The starting design is a nanobody that lies across the β-strands of its target, a TIGR03067 domain-containing protein from the Bacteria candidate phyla. All structures and binding outcomes described here are computational predictions, not experimental measurements.

Target: MARNSMVTAVLAVVLAGCAHASAGSAGVQPEPSASIAESSLAGHWQGTAWETGAHLIQGAAPIDVRLADDGTWRGTIGKASAAGTARMRKGRLVLTGTARTPDGRHDPVSYVLGGDSTRRWGEVVATFSGRPTHAEISLQKTSS

Starting design: EVQLVESGGGLVQAGGSLRLSCVASGIDSDLDDTAWYRQPPGNERDWVATIFDDSTYYADSVKGRFTVSRDNAKNTLYLQMNSLEPEDTATYYCWDIFNRIWGQGTLVTVSS

Here is the predicted structure of the unmutated complex.
């Protein structure tokens, strides 16, 4: 079942990059939040997206992604290759990006997950074949 | 609570341009993690574009023609739509990803 527990953390991202010469990129988060590195979230994450709601005609889609200390992530969702950026906001891990399906289309990824450094989960609007649907997401970190 | 109000829709000829706005209000409202969706007549909502921490993502059907942007001082998200086609006819919604809130929508009709 969906769990919506959240852990709040706050921190500037000054020390996270390998290129310390400049931290002034446009797009620095407007509200201070703990970085992916400071939240101990970087690593390999595996789990499922389970469609729910009136549009459900498919079972679970496996998720296999790697999340880096700088907040970039990549991997697979179902049969789609996926990539994007992530940040912490009010204790929730926000994964955003796109998934490229085998037929070449790009679907959005917009996951907002509660939990801790080893388990994340949430009920989200996920996109399957370009159409939004409700889904339960459950991920477990399997390695750093 | 967070509320989203879209505006700027209307009737436009094919090839034309239109700029939609989505204004967020309420306690802790912002547009850091926000998307545009559209619902063509008789169809389900389709993803259009996402803005996230100044990164932007676009559906294939609109890439190169639509641009999403944000004005944090006005707490407003914009969708600039250029080179409009009849297939762009839809009700357009903004969606707050973090708070899981939809706006009420604004209708765009593109005529031949």

Residues are numbered sequentially along each chain, not by an antibody scheme. In the binder's CDR1, D30, D32 and D33 form salt bridges with the target's R87 and R89. F52 and Y57 of CDR2 rest on the strands around target T96, while F98 of CDR3 lies among target R89, K90, R92, V94 and V112. The framework reaches target H106, P108, R131 and P132. Each variant is compared with its parent, the best design so far.

The first mutation, F to L at position 52 in CDR2, is strongly disfavored by the calculation. The phenylalanine covers target T85, A86, R87, V94 and T96, whereas the leucine variant finds no reliable docking position. Leucine is also hydrophobic, so the ring's size or flatness probably matters.

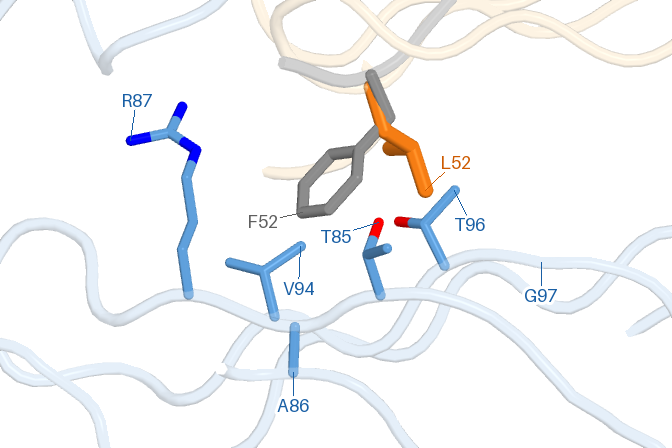
F to L at position 52 near target R87, V94 and T96, with the old side chain in gray, the new one in orange and target residues in blue. Here and below, any dashes link polar atoms that lie close in one sampled model; the text follows the consensus of the predictions, so the two can differ.

Combining D to S at position 30 in CDR1 with D to T at position 53 in CDR2 gives a variant that ranks higher. Position 30 gives up its salt bridge to target R89, and position 53 only grazes R87 before and after. The binder shifts: D28 gains a backbone hydrogen bond to R89 and contact with K90, and Y37 hydrogen-bonds to target T127, while D33 loses R89 and F52 leaves T85 and A86. The new seating may explain the gain, though neither mutation can be credited separately. Both are carried forward.

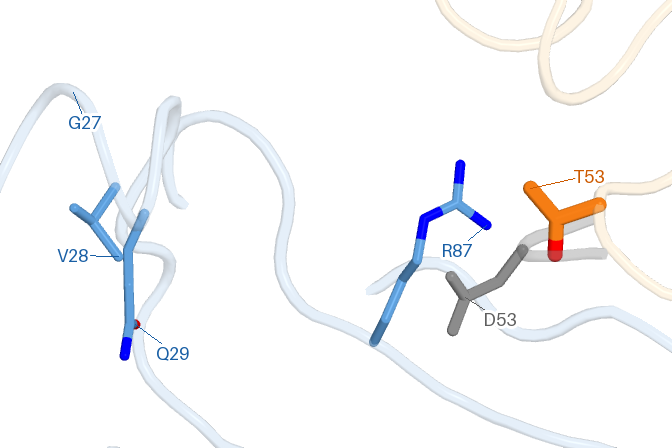
D to T at position 53, with target G27, V28, Q29 and R87.

With T to A at position 34 in CDR1, the design is predicted to bind more tightly. Neither side chain makes lasting contact with the target, but target R89 gains a salt bridge from D32 and a backbone hydrogen bond with S30. The smaller residue may help the loop settle against this arginine. The variant becomes the parent.

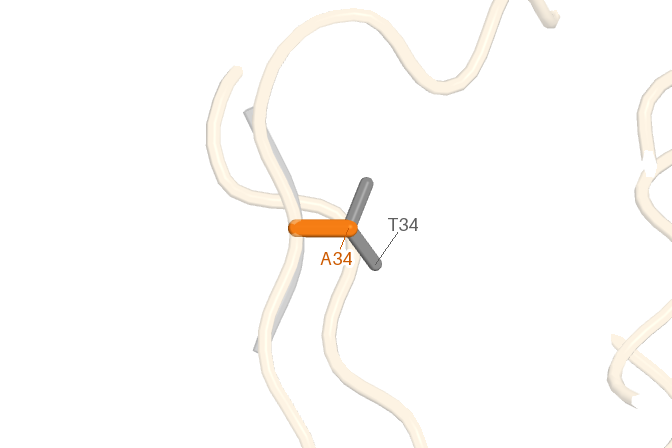
T to A at position 34, with no target residue near enough to draw.

Next come D to N at position 28 in CDR1 and R to G at position 100 in CDR3, and the variant ranks far lower. In the parent, D28 forms a salt bridge with target K90, and R100 with target E123. Both charges are removed, and no dependable complex emerges. Either mutation, or both, could be responsible.

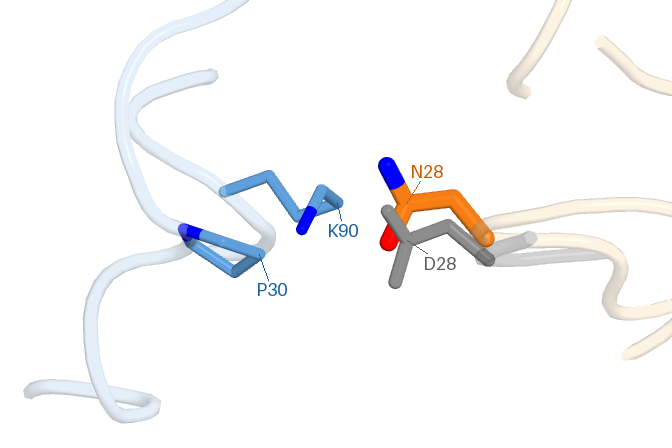
D to N at position 28, with target P30 and K90.

Pairing D to Y at position 28 with F to L at position 52 is predicted to weaken binding greatly. Tyrosine cannot supply the charge facing target K90, and leucine replaces a ring that now lies on T96, G97, P108 and S110. The model cannot place the binder with confidence. Since leucine was already damaging alone, this says little about tyrosine.

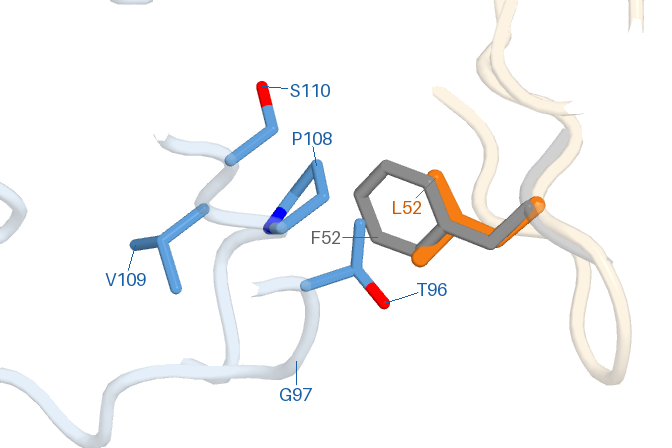
F to L at position 52, with target T96, G97, P108 and S110.

N to H at position 99 in CDR3 leaves the ranking essentially unchanged. Both residues merely brush target R89, which suggests that this position contributes little. The parent is retained.

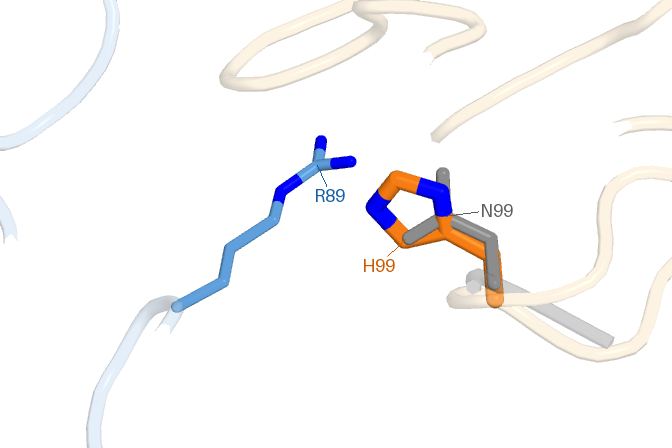
N to H at position 99, beside target R89.

The calculation is largely indifferent to R to S at position 100. A hydrogen bond from serine to target E123 replaces the arginine's packing and salt bridge, so a positive charge appears dispensable here. That casts some suspicion on N28 in the earlier pair, although glycine may behave differently from serine. The parent keeps its arginine.

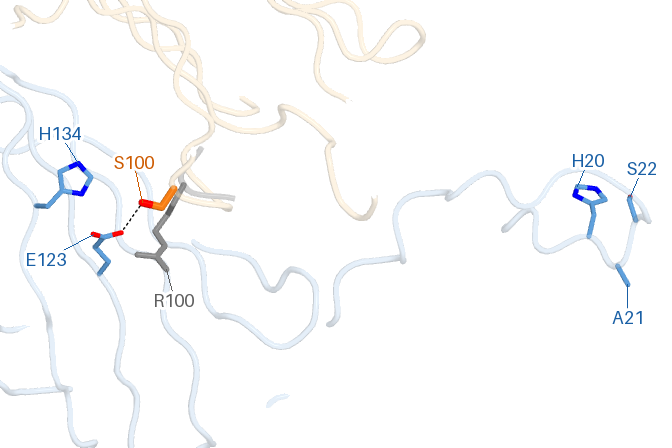
R to S at position 100, with target E123 and H134.

Y to D at position 57 in CDR2 is favored by the calculation. Tyrosine packs against target T98 and P108, whereas aspartate hydrogen-bonds to T98 and H106. Binder W47 and the Y58 backbone also engage H106, and D54 gains a hydrogen bond to target T85. The backbone bonds from D28 and S30 to R89 disappear, as does the packing of T50 on P108. This polar patch seems better served by a short hydrogen-bond acceptor than by a ring, and D57 joins the parent.

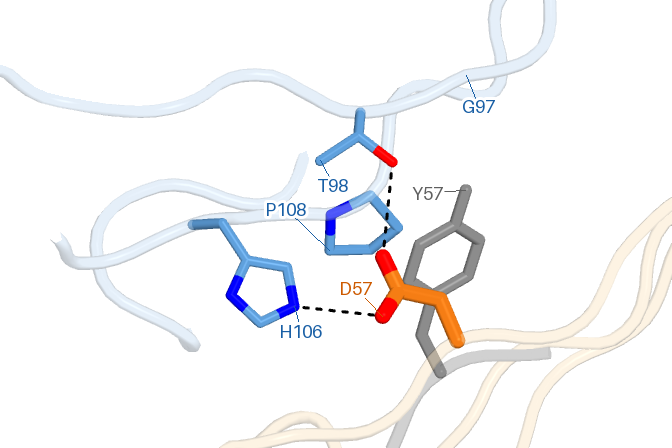
Y to D at position 57, with target T98, H106 and P108.

A variant carrying F to L at position 52 and D to Y at position 57 ranks much lower. Leucine touches target T96 but misses G97, and the restored tyrosine packs on G97 and T98 in place of the aspartate's hydrogen bonds. The D32 salt bridge to R89 is lost, along with the links from W47 to H106 and D54 to T85. Both mutations probably contribute, given the earlier single changes.

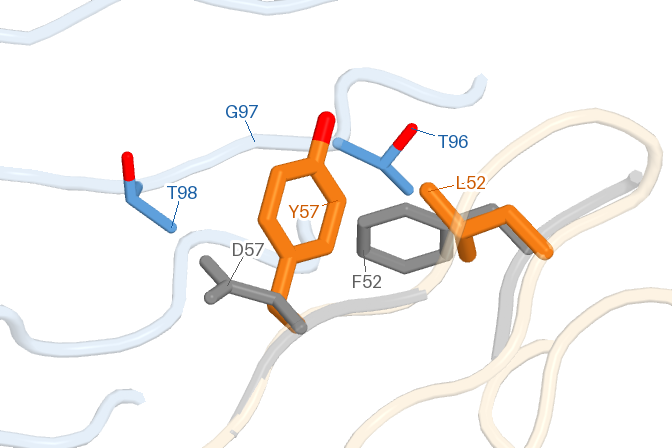
F to L at position 52 and D to Y at position 57, near target T96, G97 and T98.

For T to D at position 50 in CDR2, the prediction is much weaker binding. The threonine makes only glancing contact with target P108, yet the variant has no well-defined binding position. That contact does not explain the loss; one possibility is the cost of confining a charge beside a nonpolar proline.

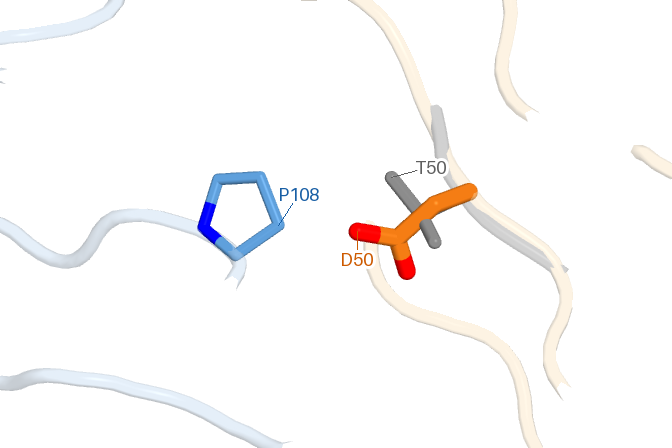
T to D at position 50, beside target P108.

Together, D to G at position 32 and D to R at position 33 in CDR1 are heavily disfavored by the calculation. The parent's D32 pairs with target R87 and R89, and D33 with R87. The variant no longer docks convincingly, plausibly because it removes both acids and brings a positive charge toward the arginines.

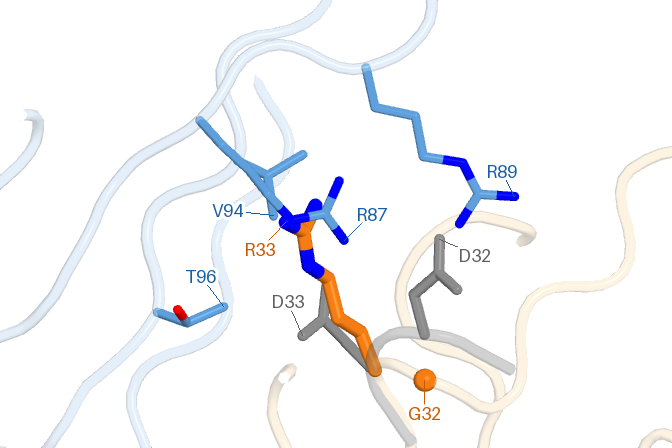
D to G at position 32 and D to R at position 33, near target R87 and R89.

When F to L at position 52 accompanies I to L at position 97 in CDR3, the ranking falls steeply. L97 packs on target S110 as isoleucine does, but L52 again loses G97, and the links from D32 to R89 and D54 to T85 break. L52 is the likelier cause, although L97 is not tested alone.

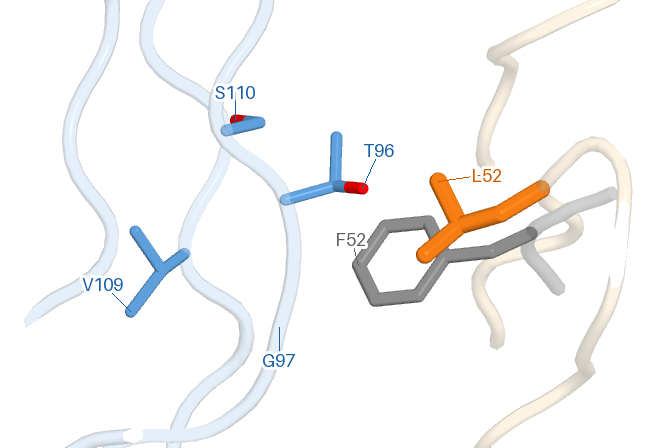
F to L at position 52, with target T96, G97, V109 and S110.

The variant with F to R at position 52 is predicted to bind more weakly, though the drop is milder than with leucine. Arginine still packs on target T96 and G97 and adds hydrogen bonds to the backbone of G97 and V109. Meanwhile, binder R100 comes close to the like-charged target R92. Arginine's reach and flat tip may partly imitate the ring, while its charge may suit this basic surface poorly.

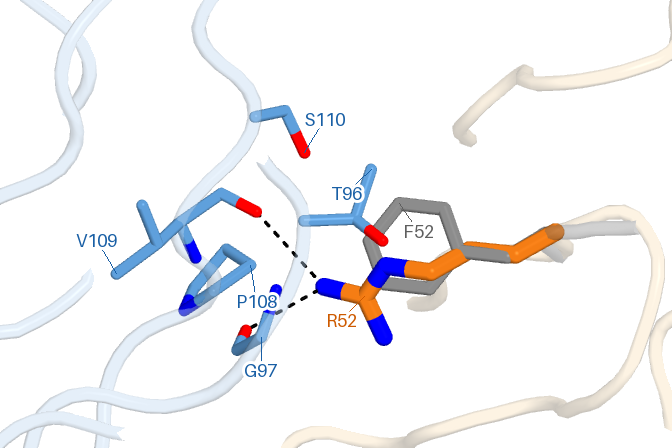
F to R at position 52, with target T96, G97 and V109.

F to N at position 98 in CDR3 ranks far below the parent. The ring nestles among target R89, K90, R92, V94 and V112, and with asparagine no credible complex is found. A small amide presumably cannot cover the valines and the aliphatic stems of the basic residues.

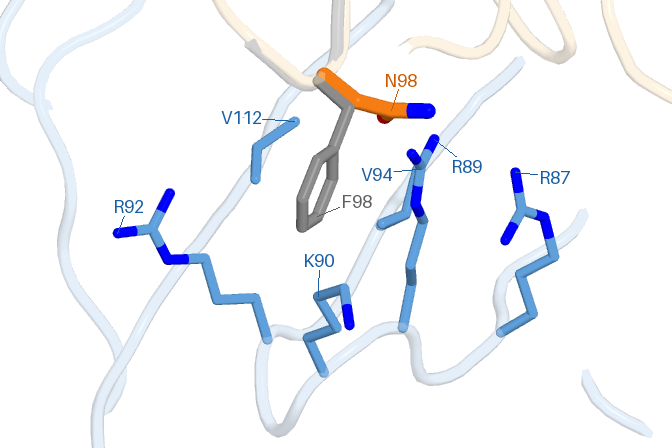
F to N at position 98, among target R89, K90, R92, V94 and V112.

The calculation strongly disfavors D to S at position 33. The parent's aspartate forms a salt bridge with target R87, and the serine variant's placement becomes uncertain. Polarity alone seems insufficient: this position appears to need a negative charge.

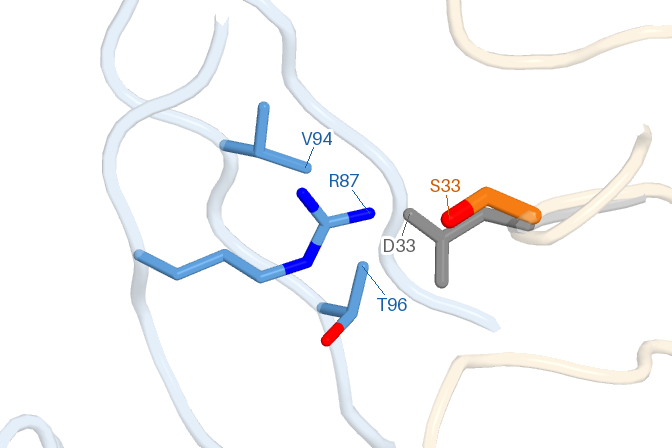
D to S at position 33, with target R87, V94 and T96.

The best design overall carries D to S at position 30, T to A at position 34, D to T at position 53 and Y to D at position 57. It ranks far higher than the start, with a confidently predicted interface.

Final design: EVQLVESGGGLVQAGGSLRLSCVASGIDSSLDDAAWYRQPPGNERDWVATIFTDSTDYADSVKGRFTVSRDNAKNTLYLQMNSLEPEDTATYYCWDIFNRIWGQGTLVTVSS

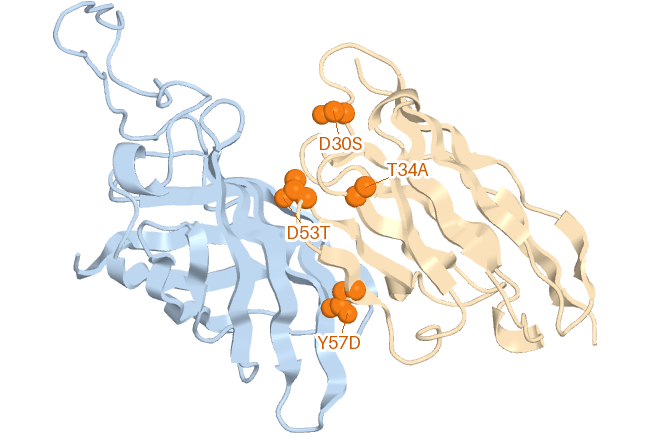
The final complex, with the target in pale blue, the binder in pale orange and side chains that differ from the start as orange spheres.

Against this target, the predictions favor acidic CDR1 residues facing R87 and R89. The evidence is clearest for binder D33, while D28 and D32 are supported only by their contacts and by paired mutations. The predictions also favor phenylalanine at position 52 over target T96 and G97, phenylalanine at 98 against V94 and V112, and aspartate at 57 beside T98 and H106. Alanine is preferred to threonine at 34, and S30 and T53 help as a pair. Binder Y37, E44 and W47 extend the interface but remain untested, whereas positions 99 and 100 tolerate histidine and serine, respectively. The calculations argue against leucine or arginine at 52, asparagine at 98, aspartate at 50 and loss of the negative charge at 33.